What a binder needs at the surface of a CopG family regulator

The target is a CopG family transcriptional regulator from Enterobacteriaceae. The binding site lies near the C-terminal end of the sequence shown, on two helical stretches and their adjoining loops, where hydrophobic side chains sit among charged ones. The binder is an 84-residue minibinder that meets this site with its third and fourth helices.

Target sequence: MSKKNERKISGADPVNKHISCQIKLSPIADNKLISVQTMLKKNKARISKASLINMLIENLNVDEIYDIARIHIEDELKQELTQKYQNTEMEEHDMEIIRQMIKNNFS

Starting binder: MSEAARKIKEALIEILRDPSLTVEEAIEKSEALKEKAYKEIEDPKERKYIVRKIPVALFGLELAAIEGESVLSVWQPLKPYLGE

Modelled complex:
Amino acid sequence: MSKKNERKISGADPVNKHISCQIKLSPIADNKLISVQTMLKKNKARISKASLINMLIENLNVDEIYDIARIHIEDELKQELTQKYQNTEMEEHDMEIIRQMIKNNFS
Amino acid sequence: MSEAARKIKEALIEILRDPSLTVEEAIEKSEALKEKAYKEIEDPKERKYIVRKIPVALFGLELAAIEGESVLSVWQPLKPYLGE
């Protein structure tokens, strides 16, 4: 949807293609975007959440995005591993050793 | 502790201290050792004790695989837990 009074780069370039992508924002991501929008409104700039997301991605390099994703993958694998061993007949002492290994990351 | 249980525990420590093993090889040997423990340890209290130790070591090895660490990195934090 177009917004009136937005600062747009002139130069009606019809070859610009926007690829539609629908995302569900987490509450944390949404709150951060709203906070930035509020700060921009105080400076008389109105920018949509979609435009903010594009600007963020365009200003990150591929390696930065990959590193963020890799860290989350490792966390999910560790959670799955922990669940795998919760179904064994371990006692609390055994579980404490497991929790210490996770926290210490092998140094 | 019976001789069978002692030998299983010592074999686990040898796996964890062997610098020639990859994490994947140490996992395979520890899984096989777990099966051997079920067959060779008849005392249910000793069997339960050993059965808990091997899964903790397997957890450490699988965690090391996720983090790209070595088998020896698993041995160090387990040393006091395994009684050595």
């Amino acid at each position: 949807m177009s917004k009136k009074n937005e600062r747009k780069i002139s130069g009606a370039d019809p070859v610009n293609k926007h690829i539609s992508c629908q995302i569900k924002l987490s509450p944390i991501a949404d709150n951060k975007l709203i906070s930035v929008q509020t700060m921009l409104k105080k400076n008389k700039a109105r920018i949509s959440k979609a435009s903010l997301i594009n600007m963020l991605i365009e200003n990150l390099n591929v390696d930065e995005i990959y590193d963020i994703a890799r860290i989350h993958i490792e966390d999910e694998l560790k959670q799955e591993l922990t669940q795998k061993y919760q179904n064994t007949e371990m006692e609390e002492h055994d579980m404490e050793i497991i929790r210490q290994m996770i926290k210490n990351n092998f140094s | 502790m019976s001789e069978a249980a002692r030998k299983i525990k010592e074999a686990l420590i040898e796996i964890l201290r062997d610098p020639s093993l990859t994490v994947e090889e140490a996992i395979e040997k520890s899984e096989a050792l777990k099966e051997k423990a079920y067959k060779e340890i008849e005392d249910p209290k000793e069997r339960k004790y050993i059965v808990r130790k091997i899964p903790v070591a397997l957890f450490g090895l699988e965690l090391a695989a996720i983090e790209g660490e070595s088998v020896l990195s698993v041995w160090q934090p387990l040393k006091p837990y395994l009684g050595e």

Nothing here is measured experimentally; all structures and binding effects are computational predictions. Each step makes substitutions in the parent sequence, meaning the best binder so far, and is compared with it.

Does P77V raise, lower or preserve predicted binding? Pro77, in the binder's fourth helix, rests against target Phe106. The substitution raises it, and Val77 enters the parent sequence. Valine keeps Phe106 and also reaches target Met101, although binder Ile66 loses touch with target Lys78. The gain probably comes from covering more hydrophobic surface, and perhaps from restoring the backbone hydrogen bond that proline cannot donate.

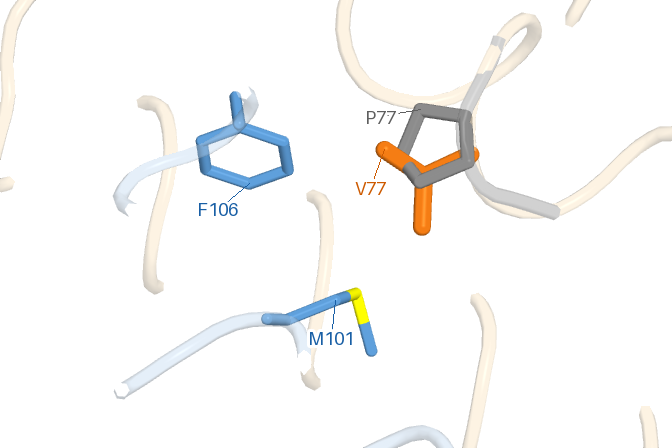
P77V beside target Met101 and Phe106, with the old side chain gray, the new one orange and target residues blue. Throughout, dashed lines are the polar contacts of just the one model drawn; the description keeps to bonds found in a majority of the models.

Is it true that the R52H variant and the parent sequence are predicted to bind about equally? Arg52, in the binder's third helix, forms salt bridges with target Glu91 and Asp94. No, the variant is predicted to bind worse. Histidine hydrogen-bonds to Asp94 but makes neither salt bridge, suggesting that this acidic patch suits a long, positively charged side chain.

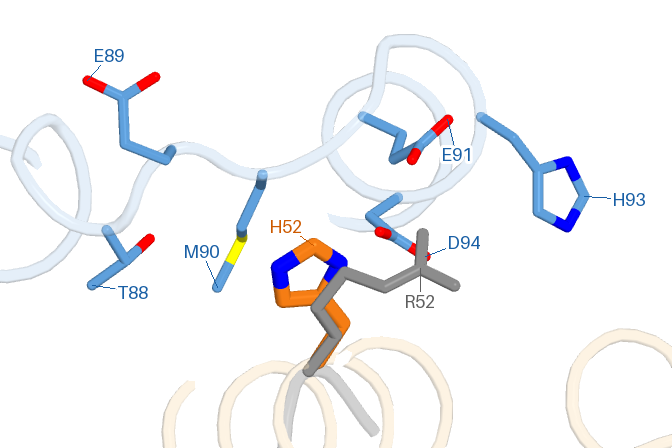
R52H with target Glu89, Met90, Glu91 and Asp94.

In which direction do P55K and F59N together push predicted binding? In the third helix, Pro55 touches target Tyr85, while Phe59 lies among target Leu81, Tyr85, Ile98, Met101 and Ile102. They push it sharply downward. The complex cannot be modelled reliably. A polar asparagine in that hydrophobic cluster is a plausible cause, though the lysine may contribute.

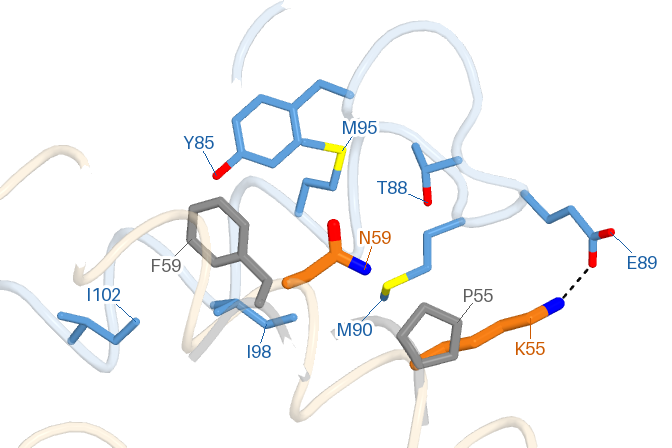
P55K and F59N near target Tyr85, Met90, Ile98 and Ile102.

If we swap in E67R and L78F, does the modelled hold on the target change? Binder Glu67 forms a salt bridge with target Lys78, and binder Leu78, in the fourth helix, touches target Met101. Yes, it weakens greatly. Arginine pairs with target Glu74 but brings positive charge close to Lys78. Phenylalanine still touches Met101, while binder Leu63 and Ala64 lose target Phe106. Charge repulsion, added bulk or both could be responsible.

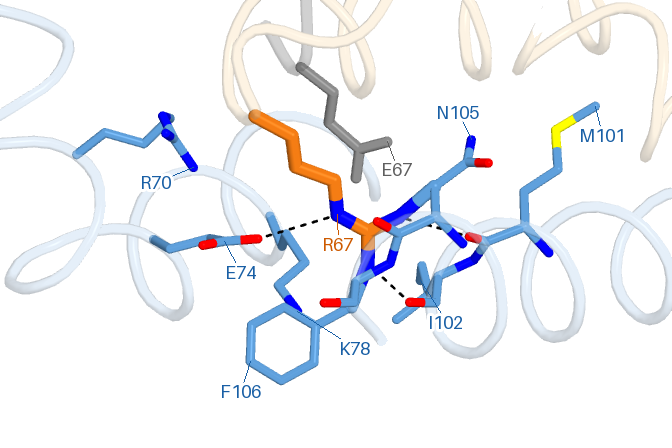
E67R with target Glu74, Lys78, Ile102 and Asn105.

Do G60W and E62V raise, lower or preserve predicted binding? In the third helix, Gly60 only grazes target Met101 and Phe106. Glu62 makes a salt bridge with target Lys84 and a hydrogen bond to target Tyr85. The pair lowers it greatly, and no dependable binding arrangement emerges. Tryptophan may not fit where glycine sits, and valine can make neither of glutamate's polar interactions.

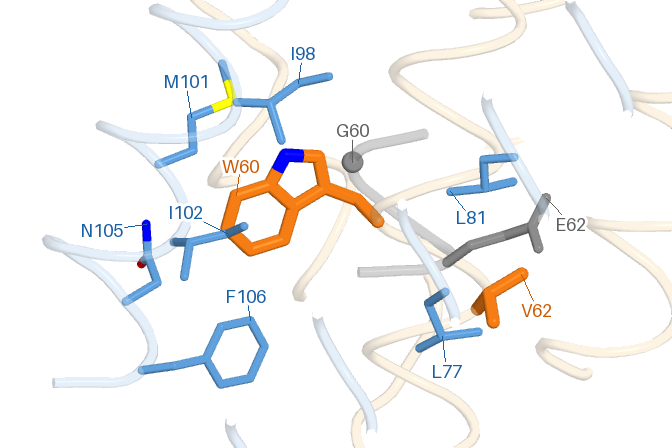
G60W and E62V near target Leu81, Ile98, Met101 and Phe106.

Suppose the L63F variant is said to match the parent sequence in predicted binding: true or false? Leu63, in the third helix, touches target Lys78, Met101, Ile102 and Phe106. False; the variant is predicted to bind worse. The ring keeps those partners and adds target Leu81, while binder Ser73 loses Phe106. The contacts do not clearly explain the decline.

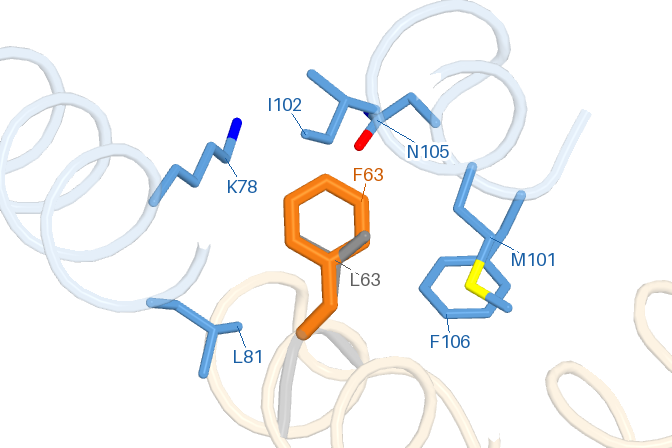
L63F among target Lys78, Leu81, Met101, Ile102 and Phe106.

Which way do G60V and E69L move predicted binding? Binder Gly60 lies just within reach of target Met101 and Phe106, and Glu69, in the loop after the third helix, leans on Phe106. They move it far downward. The binder's placement becomes uncertain. Valine may crowd the space at position 60, but the loop substitution cannot be ruled out.

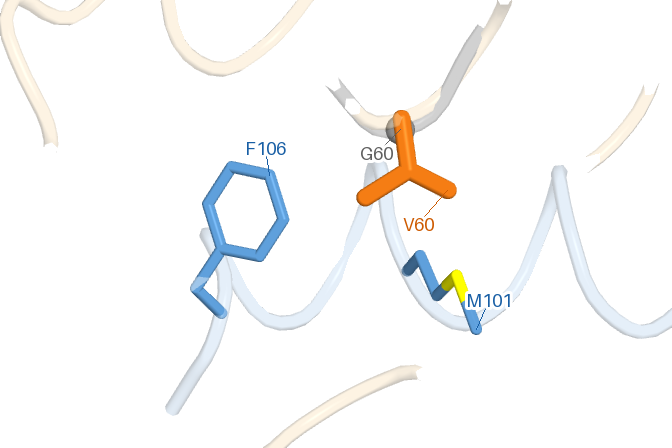
G60V beside target Met101 and Phe106.

With F59M swapped in, is the binder expected to hold on any differently? Its Phe59 ring spans the hydrophobic cluster from target Leu81 and Tyr85 to Ile98, Met101 and Ile102. Yes, the predicted hold is much weaker. Methionine picks up target Thr82 but loses Met101 and Ile102. Being hydrophobic is apparently not enough here.

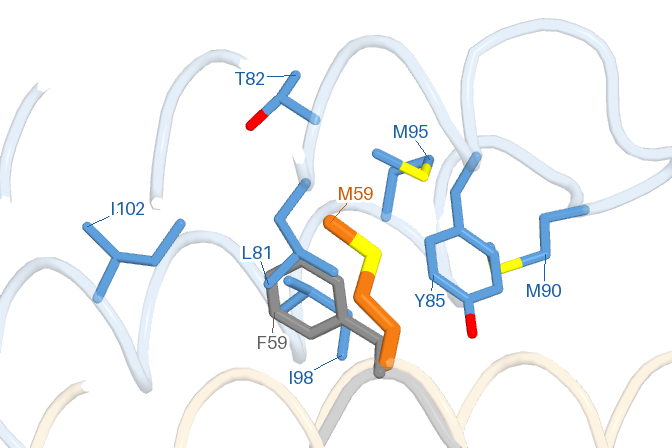
F59M with target Leu81, Thr82, Tyr85, Ile98 and Ile102.

Does F59S raise, lower or preserve predicted binding? The same binder phenylalanine, bridging both helical stretches of the site, gives way to a small polar residue. This lowers it. Serine stays near target Leu81, Tyr85 and Ile98 but, like methionine, loses Met101 and Ile102, which suggests that the ring's reach matters. The contacts leave open why serine costs less than methionine.

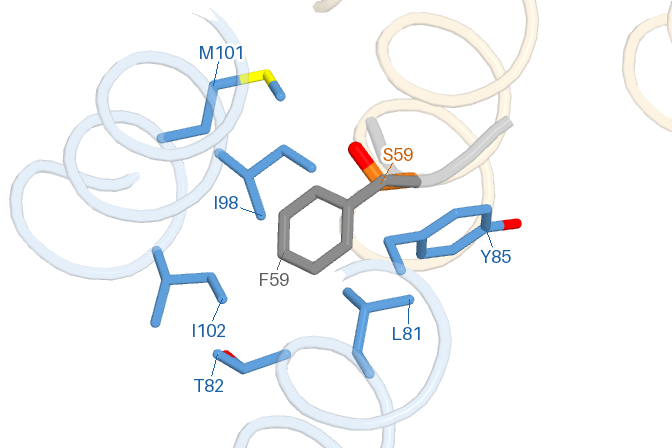
F59S with target Leu81, Tyr85, Ile98, Met101 and Ile102.

True or false: a variant with P55Q and V56L is predicted to bind about as well as the parent sequence? In the third helix, Pro55 touches target Tyr85 and Val56 touches target Met90. False; it is predicted to bind better, and both substitutions are carried forward. Glutamine keeps Tyr85, reaches Met90 and hydrogen-bonds to target Thr88. Leucine touches Met90 and target Ile97, although binder Tyr81 loses target Asp94. The longer side chains seem to fit this loop region better, but their contributions cannot be separated.

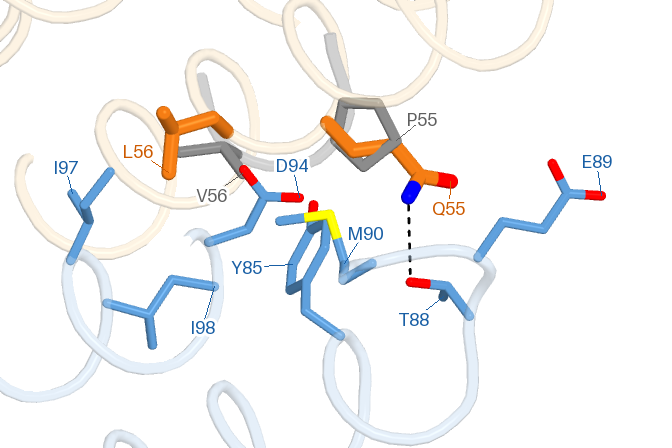
P55Q and V56L with target Tyr85, Thr88, Met90 and Ile97.

In which direction do Q55T and G60I push predicted binding? Binder Gln55 hydrogen-bonds to target Thr88, and Gly60 skims target Met101 and Phe106. They push it steeply downward. Threonine trades Thr88 for a hydrogen bond to target Glu89. Isoleucine presses against target Ile98, Met101 and Phe106, while binder Phe59 loses Met101 and Ile102. Bulk at position 60 may displace the ring, though the lost Thr88 bond could also matter.

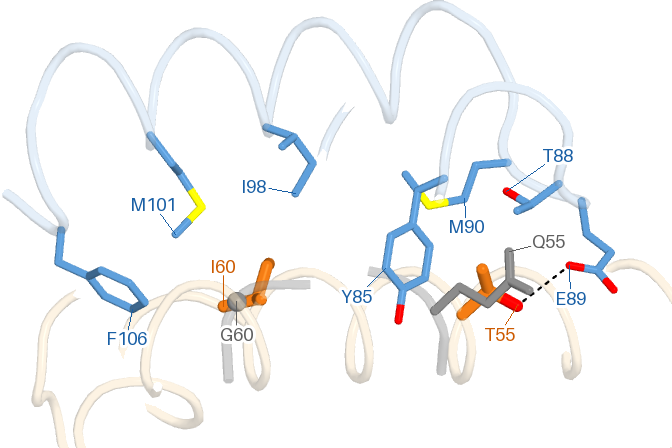
Q55T and G60I with target Thr88, Glu89, Ile98, Met101 and Phe106.

If we swap in L63I and Y81W, does the predicted hold change? Binder Leu63 nestles against target Lys78, Met101, Ile102 and Phe106, and binder Tyr81, in the fourth helix, touches target Ile97. Yes, it becomes far weaker, with no trustworthy model of the complex. Isoleucine branches closer to the backbone and tryptophan is larger than tyrosine, so either might disturb the fit.

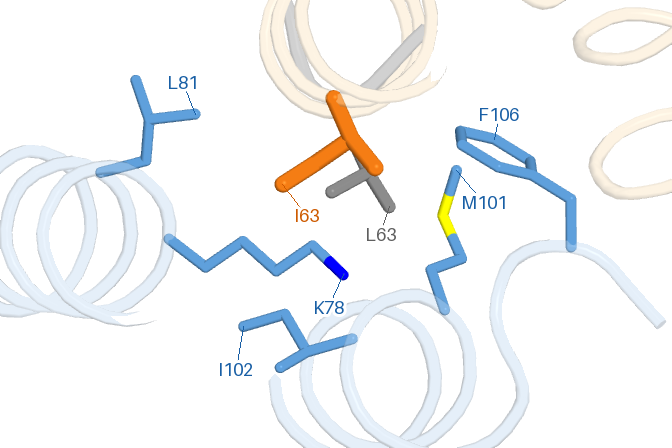
L63I near target Lys78, Leu81, Met101, Ile102 and Phe106.

Do L56F and S73Q raise, lower or preserve predicted binding? Binder Leu56 touches target Met90 and Ile97, while Ser73, in the fourth helix, brushes target Phe106. They lower it greatly. Glutamine lies against Phe106, and the new ring keeps Met90 but exchanges Ile97 for target Asp94 and Ile98. Binder Gln55 loses its Thr88 hydrogen bond and Phe59 loses Ile102. The ring may be nudging its neighbours aside, although this pair cannot establish that.

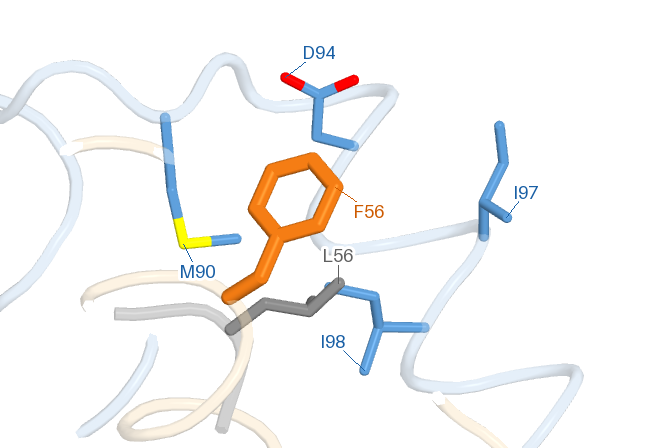
L56F with target Met90, Asp94, Ile97 and Ile98.

Is it true that the A64L variant and the parent sequence are predicted to bind about equally? Ala64, in the third helix, touches target Phe106. No, the variant is predicted to bind worse. Leucine keeps that contact, but binder Glu67 and Glu69 both lose theirs with Phe106. Despite gains at target Glu89 and Asp94, the larger side chain seems to crowd this end of the interface.

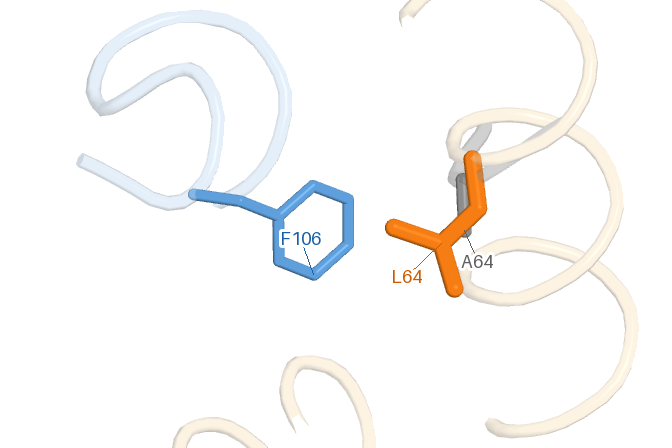
A64L beside target Phe106.

Which way do G60A and E67S move predicted binding? Binder Gly60 hardly meets target Met101 and Phe106, whereas Glu67 pairs with target Lys78 and touches Asn105 and Phe106. They move it far downward. Alanine touches Met101, serine scarcely reaches Lys78, and binder Gln55 and Leu56 lose target Met90. The missing salt bridge and crowding at position 60 are both plausible causes.

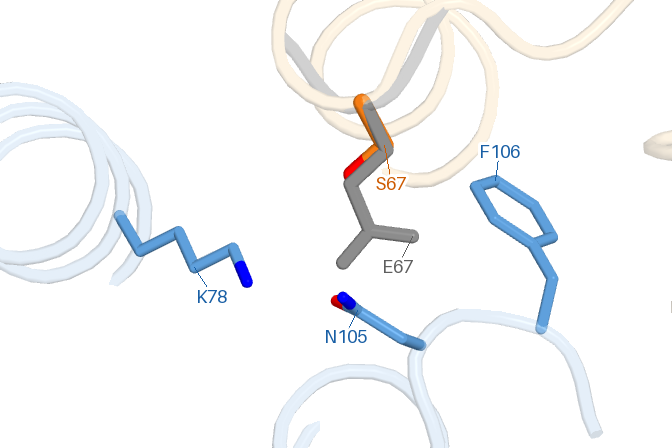
E67S with target Lys78, Asn105 and Phe106.

With L58M and I66M swapped in, is the binder expected to hold on any differently? In the third helix, Leu58 touches target Tyr85, and Ile66 touches target Glu74 and Leu77. Yes, it is predicted to hold on better, and both methionines join the parent sequence. Met58 keeps Tyr85, while Met66 keeps Leu77 and exchanges Glu74 for target Leu81. Binder Leu56 also gains target Ile98, though Glu67 loses some packing. Flexible side chains may settle better on this hydrophobic surface, but neither substitution can be credited alone.

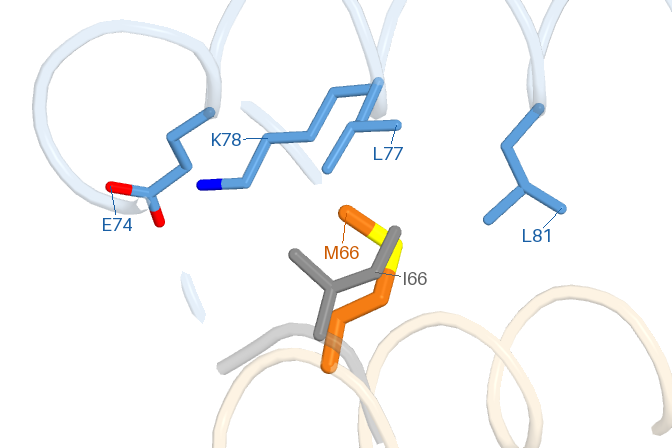
I66M with target Glu74, Leu77, Lys78 and Leu81.

Does L56F on its own raise, lower or preserve predicted binding? Binder Leu56 now sits against target Met90, Ile97 and Ile98. The substitution lowers it greatly, leaving no reliable placement of the binder. In this parent sequence the ring alone is enough to do harm, which supports the idea that the space suits leucine but is too tight for phenylalanine.

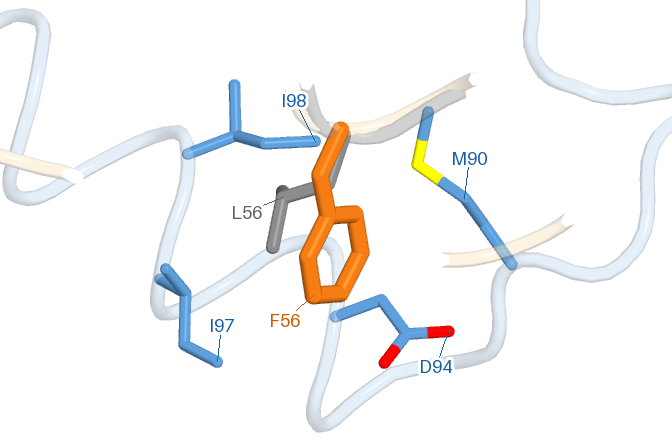
L56F near target Met90, Asp94, Ile97 and Ile98.

True or false: the M58F variant matches the parent sequence in predicted binding? Binder Met58 lies against target Tyr85. False; the variant is predicted to bind worse. Phenylalanine still touches Tyr85, and binder Phe59 gains a backbone hydrogen bond to it, but Arg52 loses its packing against target Asp94. A rigid ring may shift the helix, though these contacts offer only a partial explanation.

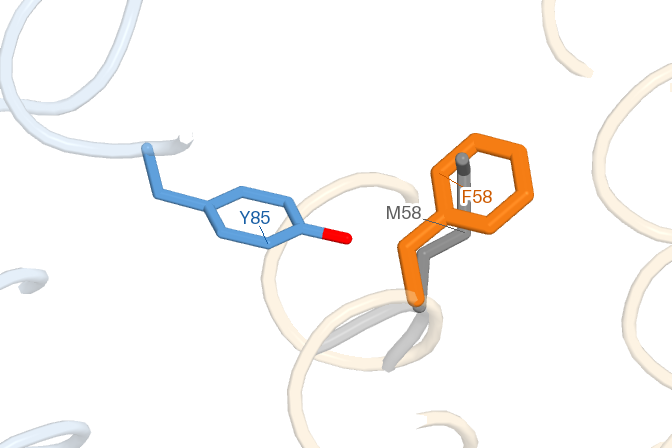
M58F beside target Tyr85.

The best design overall carries P55Q, V56L, L58M, I66M and P77V. It is predicted to bind far better than the starting binder, and its interface is modelled with confidence.

Final binder: MSEAARKIKEALIEILRDPSLTVEEAIEKSEALKEKAYKEIEDPKERKYIVRKIQLAMFGLELAAMEGESVLSVWQVLKPYLGE

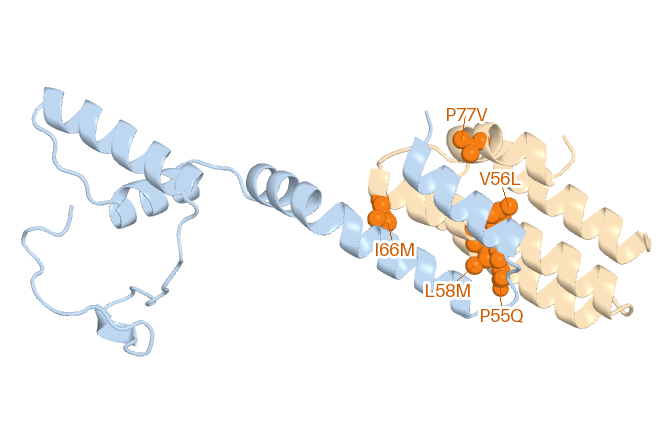
The final complex, with the target pale blue, the binder pale orange and side chains that differ from the start shown as orange spheres.

The predictions favor a hydrophobic centre of closely fitted shapes. Binder Phe59 spans target Leu81, Tyr85, Ile98, Met101 and Ile102, with Leu63 beside it and Val77 covering target Met101 and Phe106. Leu56 suits the patch at target Met90, Ile97 and Ile98. The methionine pair at binder positions 58 and 66 lies along target Tyr85, Leu77 and Leu81.

Around that centre, the favored design has matching polar partners: binder Arg52 for target Glu91 and Asp94, Gln55 for target Thr88, Glu62 for target Lys84 and Tyr85, and Glu67 for target Lys78. Of these, only Arg52 is tested alone.

The predictions argue against phenylalanine at binder positions 56, 58 and 63, leucine in place of Ala64, and giving up the ring at 59. Keeping Gly60 also looks prudent, since every variant that replaces it fares far worse, although each carries a second substitution. On this surface, extra bulk appears useful only when it leaves the neighbouring side chains well seated.